# Mutating a minibinder against a DUF86 domain-containing protein

The target was a DUF86 domain-containing protein from the TACK group, possibly a single domain of it: MGLRDIDKEYVGKLIADINSTITEILSYTSSKPFEELSSVERYAVRYLLVTLAEALMALAIHLAKRVYNRAPETPIHALTILRDAGLLTIDECDELIKLLRLRNLLVHRYWVIDDEKIYNSIKRGFKAVYSFIEGLERLLGNV

The starting minibinder had 64 residues: QIKISPAELALRAYAEIVRLLRENPNDPELQKILQILEKILEELDKEGAKEASSDEDKEFMDSL

Backbone model:
């Protein structure tokens, strides 16, 4: 409905940041098993996940406001608005909410982090993120 | 009044040093700074561990 209110340049930058961030995460996790990751690499992955989640938060909030004319109270609320509007499936929304919850732990409760569990989750991939971006790109312009 | 947590600040600094080390991997000053930041992160983890972790935290980590 409000597709003309969208900031396409901003959205394009967020999508590029999301893709490059995932590529950088995978550069650490795809080449070696968890026990061979140094502490430097483990902390780099933590920061990259924070960056990824923040880009997704910004994108979700922008879309809720500019496309669906809703004022989300939180980034998680923004994701549920996108789910209810049909841009995200229930499963995709649940996976993205998990990523936002992980970001909160990484920033505020970092002592509870289990880096091996994060590594194993990354090995299962970022399908919900890619599906979100593909759905968004279809929304914006028949590509 | 600082809104960013010490851990988030340390993680951001750590990532910047890692990026600089890609360009200058044998720079002894950058290596030294990285070691200091790693020690800071380890000490923040220890100080945070004195705060309780909850069953909800562990269940969330298991759900990933």
């Amino acid at each position: 409905m409000g597709l003309r209110d969208i900031d396409k340049e901003y959205v394009g930058k967020l999508i590029a940041d999301i893709n490059s961030t995932i590529t950088e995460i995978l550069s650490y996790t795809s080449s070696k098993p968890f026990e061979e990751l140094s502490s430097v690499e483990r902390y780099a992955v933590r920061y990259l996940l924070v960056t990824l989640a923040e880009a997704l938060m910004a994108l979700a909030i922008h879309l809720a406001k500019r496309v669906y004319n809703r004022a989300p109270e939180t980034p998680i609320h923004a994701l549920t608005i996108l789910r209810d509007a049909g841009l995200l499936t229930i499963d995709e929304c649940d996976e993205l909410i998990k990523l936002l919850r992980l970001r909160n732990l990484l920033v505020h409760r970092y002592w509870v982090i289990d880096d091996e569990k994060i590594y194993n989750s990354i090995k299962r991939g970022f399908k919900a993120v890619y599906s979100f971006i593909e759905g968004l790109e279809r929304l914006l312009g028949n590509v | 009044q600082i809104k960013i947590s010490p851990a988030e600040l340390a993680l951001r600094a750590y990532a910047e040093i890692v990026r600089l080390l890609r360009e200058n991997p044998n720079d002894p000053e950058l290596q030294k700074i990285l070691q200091i930041l790693e020690k800071i992160l380890e000490e923040l983890d220890k100080e945070g561990a004195k705060e309780a972790s909850s069953d909800e935290d562990k269940e969330f980590m298991d759900s990933l």

Every structure and outcome described here was computed, and none was measured.

## Step 1: L44I and D45E

Together, L44I and D45E left the ranking about level with the starting design. These conservative mutations in binder helix 2 moved a hydrophobic branch point and lengthened an acidic side chain. Neither design could be placed reliably on the target, and the starting sequence was kept.

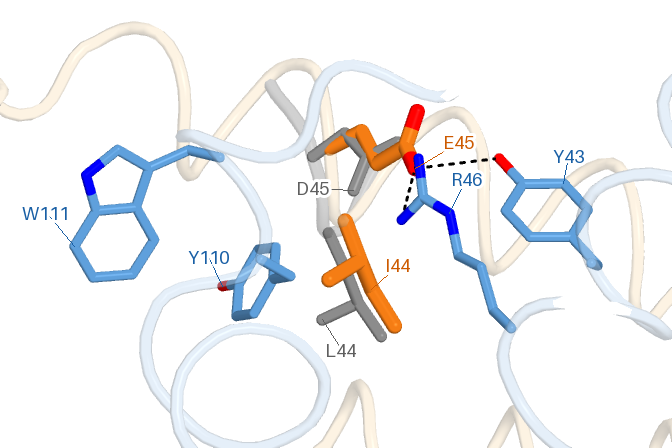
L44I and D45E with target Tyr43, Arg46, Tyr110 and Trp111, showing old side chains in gray, new ones in orange and target residues in blue. Here and below, any dashes link polar atoms that lie close in one sampled model; the discussion ignores those that don't recur across predictions.

## Step 2: R12H

R12H made no appreciable difference to predicted affinity and was set aside. It replaced a long, positive side chain in binder helix 1 with a shorter, mostly neutral ring, but where the binder sat remained uncertain.

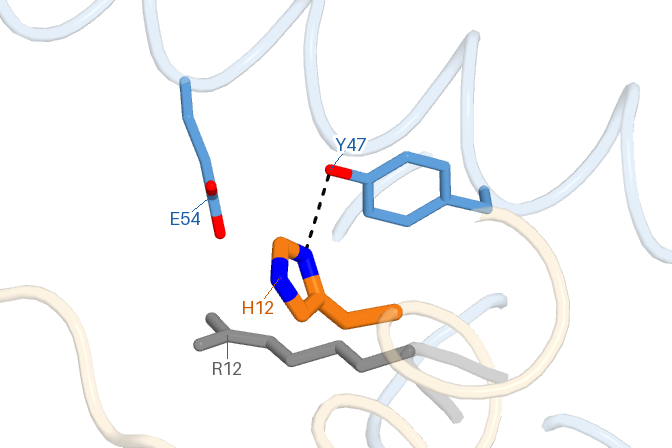
R12H with target Tyr47 and Glu54.

## Step 3: R12Q and L64A

With R12Q and L64A, the design ranked worse, so both were dropped. The binder lost a charge in helix 1 and most of the hydrophobic side chain at its C-terminus. There were no dependable contacts to explain the decline.

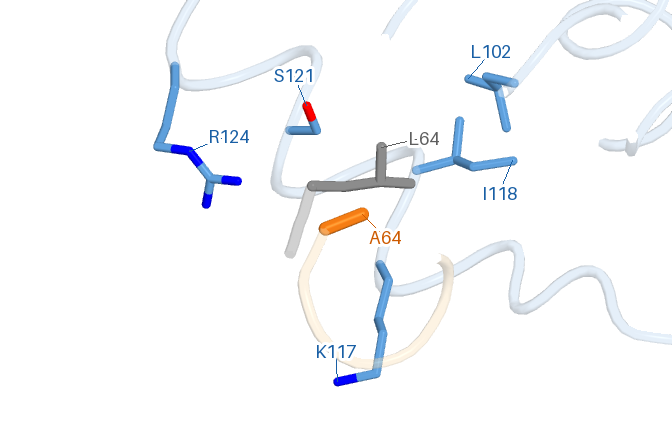
L64A with target Leu102, Lys117, Ile118, Ser121 and Arg124.

## Step 4: S5V

S5V left the design about as likely to bind as before, by the model. Exchanging a hydroxyl-bearing side chain for a branched hydrocarbon in the loop before binder helix 1 produced no convincing binding mode, and serine stayed.

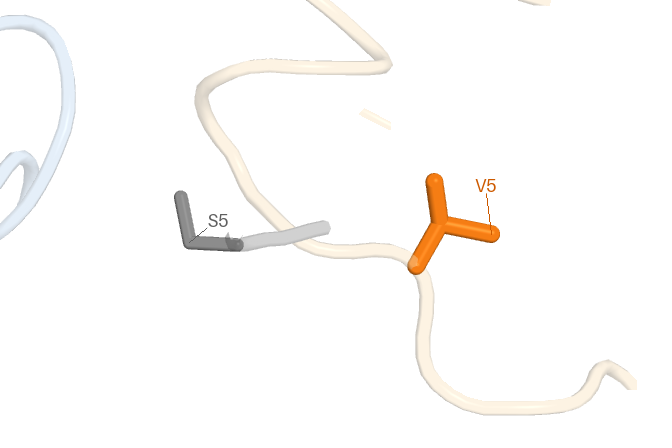
S5V, with the old binder laid onto the new pose and no target residue close enough to draw.

## Step 5: S5V and A15M

Combining S5V with A15M also left the ranking essentially unchanged. Methionine added a long, flexible, hydrophobic side chain to binder helix 1, yet the complex remained poorly defined. Neither mutation was kept.

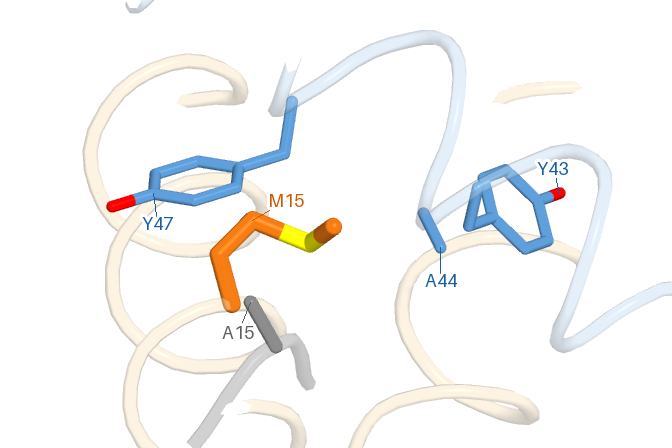
A15M with target Tyr43, Ala44 and Tyr47.

## Step 6: R12F and F60D

R12F and F60D made the design less likely to bind, by the model, and were discarded. Binder helix 1 traded a positive charge for an aromatic ring, while helix 3 traded a ring for a negative charge. Without a trustworthy complex, the loss could not be traced to either.

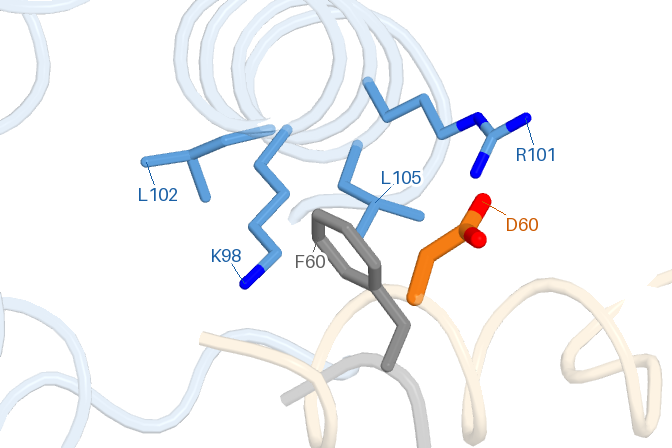
F60D with target Lys98, Arg101, Leu102 and Leu105.

## Step 7: R22L

After R22L, predicted affinity stayed about the same. Making this position in binder helix 1 hydrophobic did not settle how the proteins met, and the starting sequence remained the best design so far.

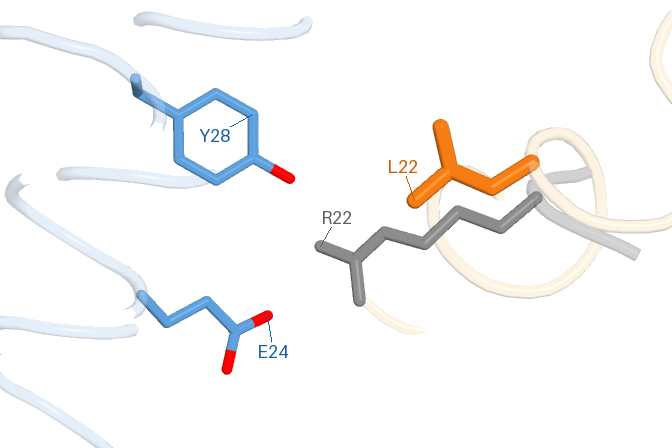
R22L with target Glu24 and Tyr28.

## Step 8: A15G and E42Q

The design carrying A15G and E42Q ranked far better and became the best design so far. The binder now had a credible position on the target. Gly15, in its first helix, only grazed target Tyr47, while Gln42, in its second, hydrogen-bonded to target Ser39 and rested against target Tyr43.

Glycine usually destabilizes a helix, but losing a methyl group may have let this one approach the tyrosine ring. Glutamine kept glutamate's reach while shedding its charge and gaining a hydrogen-bond donor, which may have suited a partly buried site. Neither mutation was tested alone, so their shares of the gain were unknown.

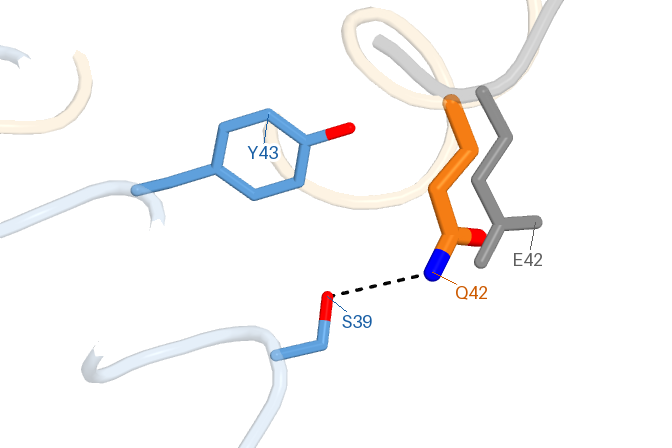
E42Q with target Ser39 and Tyr43.

## Step 9: E16R and E51Q

Adding E16R and E51Q increased predicted affinity, and both were carried forward. In binder helix 1, Glu16 had hydrogen-bonded to target Tyr47, whereas Arg16 only brushed it. In the binder loop after helix 2, Gln51 lay against target Trp111, just as Glu51 had.

These contacts did not explain the improvement. Both mutations shifted the binder's charge in the positive direction, so a broader electrostatic effect was one possibility.

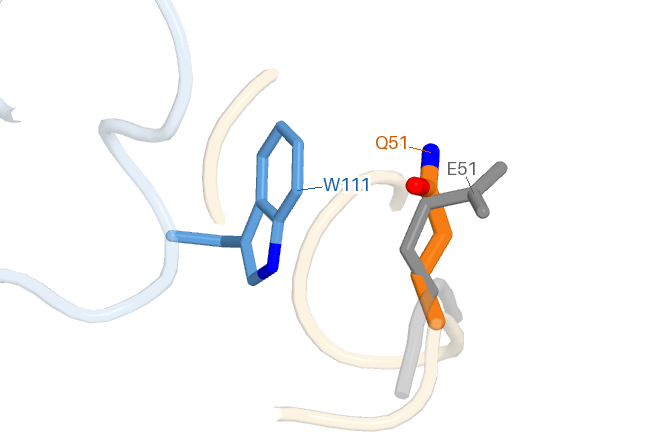
E51Q with target Trp111.

## Step 10: D57E

The modelled interaction got much weaker with D57E, which was rejected. Asp57, in binder helix 3, had formed a salt bridge with target Arg109 and packed against both that residue and target Val112. Glu57 held no consistent contact.

Binder Tyr14 also lost its hydrogen bond to the backbone of target Val40, and binder Gln51 left target Trp111. New contacts, including a salt bridge from binder Glu56 to target Arg109, did not compensate. Since the charge was unchanged, side-chain length probably mattered here.

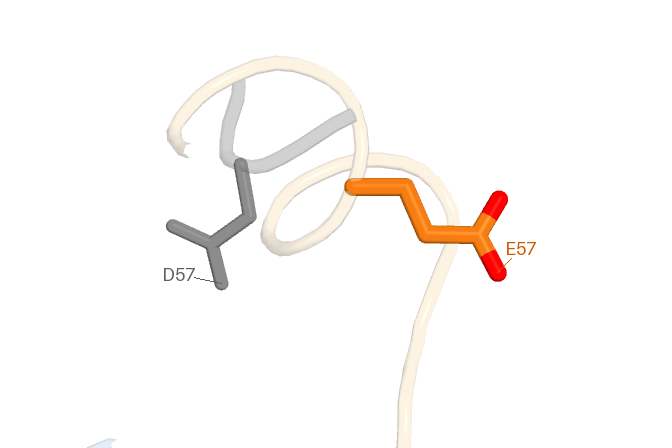
D57E, with the old binder superimposed on the new pose and no target residue near enough to show.

## Step 11: D57N and L64P

With D57N and L64P, the design was expected to be a much weaker binder, and the pair was dropped. Binder Asn57 kept aspartate's size but lacked the charge for a salt bridge, and its contacts with target Arg109 and Val112 disappeared. At the binder's C-terminus, Leu64 had made a backbone hydrogen bond to target Arg124, whereas Pro64 had no lasting contact.

Binder Phe60 also came away from target Lys98 and Leu102. The missing charge, proline's constrained backbone or both may have loosened this end of the binder.

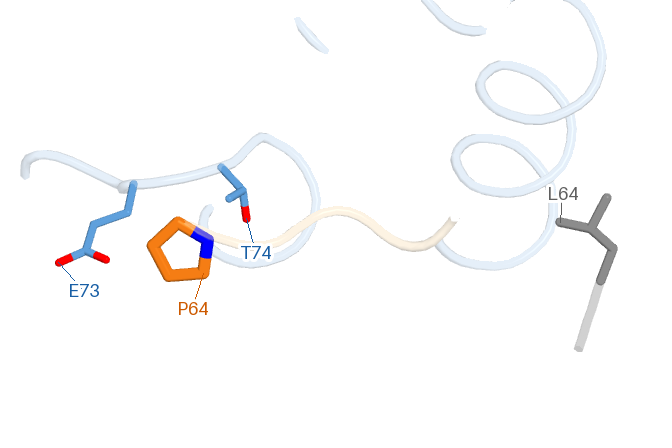
L64P with target Glu73 and Thr74, the old binder overlaid on the new pose.

## Step 12: L11G and L41M

L11G and L41M sharply decreased predicted affinity and were not kept. Leu11, in binder helix 1, had nestled against target Arg46 and Tyr47, but glycine only skimmed target Tyr43 and Tyr47. In binder helix 2, Met41 preserved leucine's packing against target Tyr43.

Elsewhere, the binder gained contacts with target Trp111 and Val112, while its Glu8 lost contact with target Val107. A gap left by removing the Leu11 side chain was a plausible cause of the decline, although methionine could have contributed.

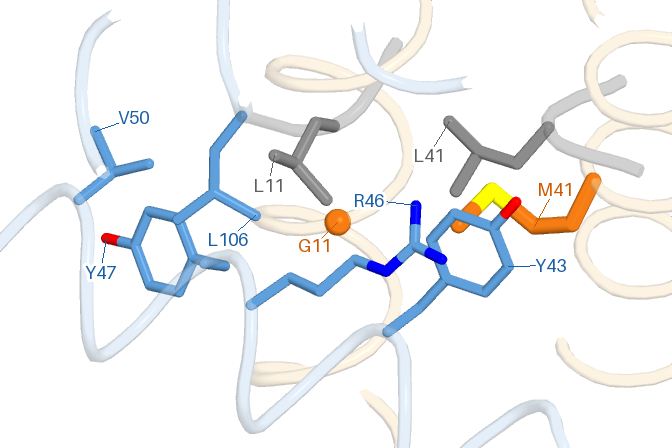
L11G and L41M with target Tyr43, Arg46, Tyr47, Val50 and Leu106.

## Step 13: L11I

On its own, L11I ranked worse, so leucine stayed. Binder Ile11 still lay against target Arg46 and Tyr47, and binder Leu34 gained contact with target Val40. However, binder Gln42 lost its hydrogen bond to target Ser39 and its packing against target Tyr43.

Isoleucine branches closer to the backbone than leucine, which may have shifted how the helices were seated. Alongside step 12, this suggested that the site depended on shape as well as hydrophobic bulk.

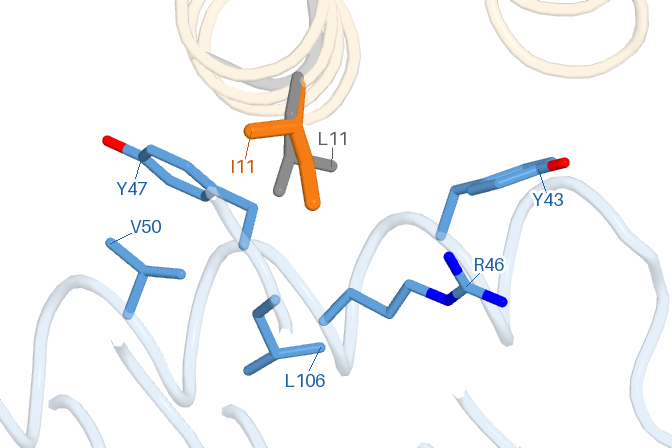
L11I with target Tyr43, Arg46, Tyr47, Val50 and Leu106.

## Step 14: R22K and E38D

R22K and E38D left the modelled interaction about as strong as before and were not adopted. In binder helix 1, Lys22 formed a salt bridge with target Glu24, which Arg22 had hardly reached. In binder helix 2, the shorter Asp38 kept the hydrogen bond to target Ser39 but no longer packed against target Tyr43.

Backbone hydrogen bonds to that tyrosine appeared, while binder Val18 and Asp57 lost packing against target Ala44 and Arg109, respectively. The gains and losses may have cancelled out.

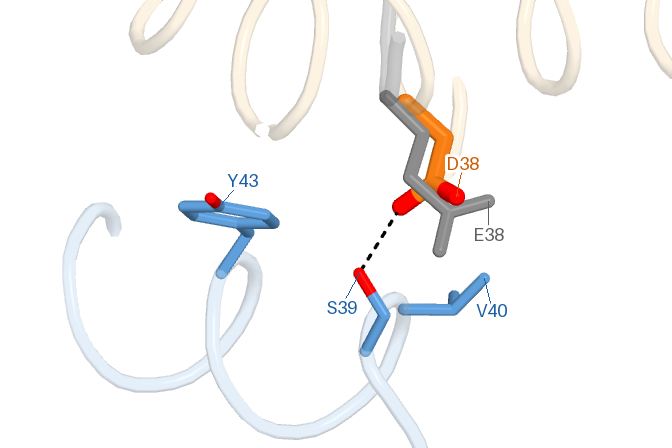
E38D with target Ser39, Val40 and Tyr43.

## Step 15: Y14F

Y14F greatly increased predicted affinity, making this the best design so far. Tyr14, in binder helix 1, had hydrogen-bonded to the backbone of target Val40 and packed against target Val40 and Tyr43. Phenylalanine gave up the bond, kept the packing and extended it to target Ala44.

Binder Glu38 now touched target Val40, and binder Leu41 and Gln42 gained backbone hydrogen bonds to target Tyr43, although binder Asp57 lost its packing against target Arg109. Burying a hydroxyl means stripping away its water, a cost that a hydrogen bond does not always repay. Removing it probably let the ring fit this hydrophobic patch more comfortably.

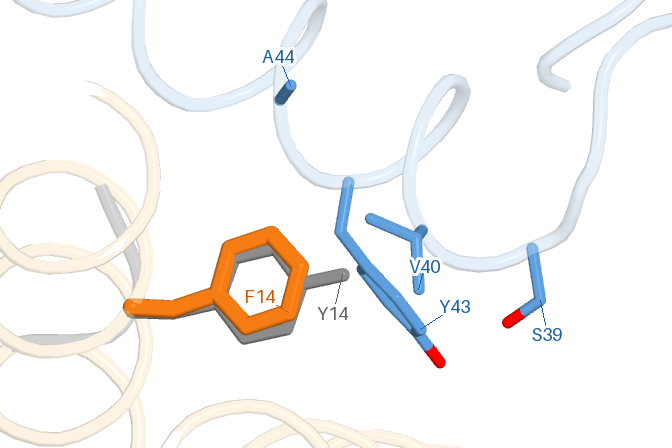
Y14F with target Ser39, Val40, Tyr43 and Ala44.

## Step 16: A7K and R22M

After A7K and R22M, the design was expected to be a weaker binder, and both helix 1 mutations were discarded. Binder Ala7 had sat against target Tyr110, whereas Lys7 brought a positive charge close to target Arg46. Binder Met22, like the arginine before it, made only glancing contact with target Glu24.

Binder Arg19 and Leu44 also lost their packing against target Tyr47 and Tyr110, respectively. Repulsion involving the lysine seemed the likelier cause, though that mutation was not tested alone.

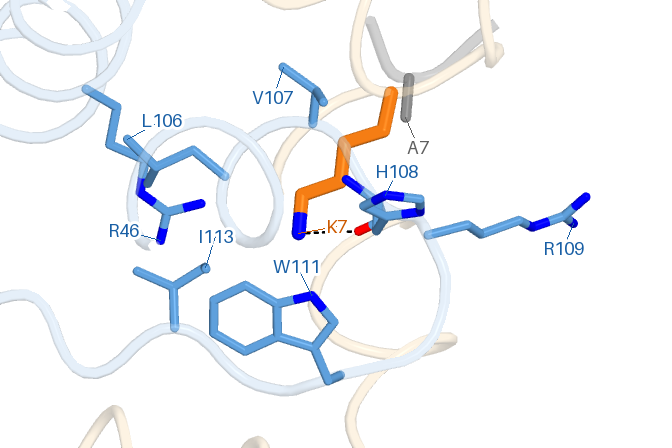
A7K with target residues including Arg46, Val107, Arg109 and Trp111.

## Step 17: E38L

E38L left the ranking about where it was and was not retained. In binder helix 2, Glu38 had hydrogen-bonded to target Ser39 and touched target Val40, while Leu38 packed against target Ser39 and Tyr43.

Binder Gln42 lost its hydrogen bonds to those same residues, and binder Phe14 left target Ala44, but binder Arg22 gained a hydrogen bond to target Ser27. The new contacts may have roughly offset the lost ones.

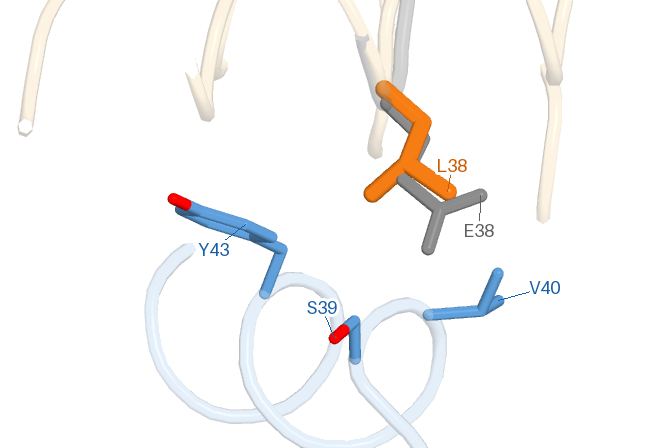
E38L with target Ser39, Val40 and Tyr43.

## The resulting design

The best design overall came from step 15 and carried Y14F, A15G, E16R, E42Q and E51Q. It ranked far better than the start and had a confidently predicted interface.

Its sequence was: QIKISPAELALRAFGRIVRLLRENPNDPELQKILQILEKILQELDKEGAKQASSDEDKEFMDSL

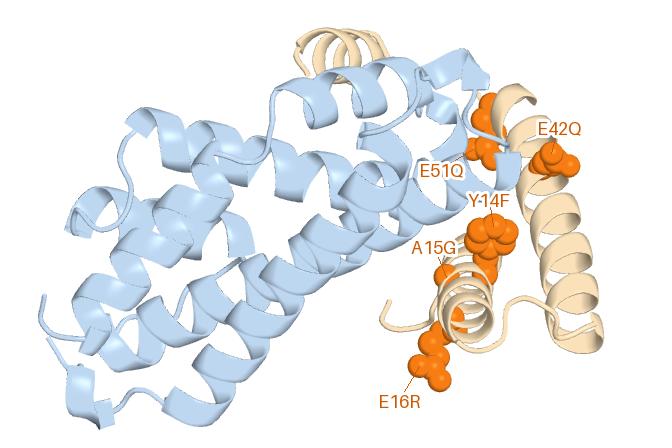
The whole final complex, with the target in pale blue, the binder in pale orange and side chains that differ from the start as orange spheres.

## What this target wants from a binder

The predictions favored hydrophobic packing along the target helix bearing Val40, Tyr43, Ala44 and Tyr47. On the binder, this meant leucine at 11 and phenylalanine at 14, supported by Val18 and Leu41. Glycine at 15 and a neutral amide at 42 were favored as a pair, as were arginine at 16 and glutamine at 51.

Salt bridges surrounded this core, joining binder Arg12, Arg19 and Asp45 to target Glu54, Glu24 and Arg46, respectively. In binder helix 3, the predictions favored a short, acidic side chain at 57, facing target Arg109. Nearby, binder Phe60 covered target Leu102 and Leu105, and binder Met61 lay against target Ile113. Binder positions 22 and 38 appeared more tolerant.

The predictions argued against a hydroxyl on the ring at binder position 14, isoleucine at 11 and a longer acid at 57. Paired mutations gave less certain reasons to avoid glycine at 11, asparagine at 57, proline at 64 and a positive charge at 7, beside target Arg46.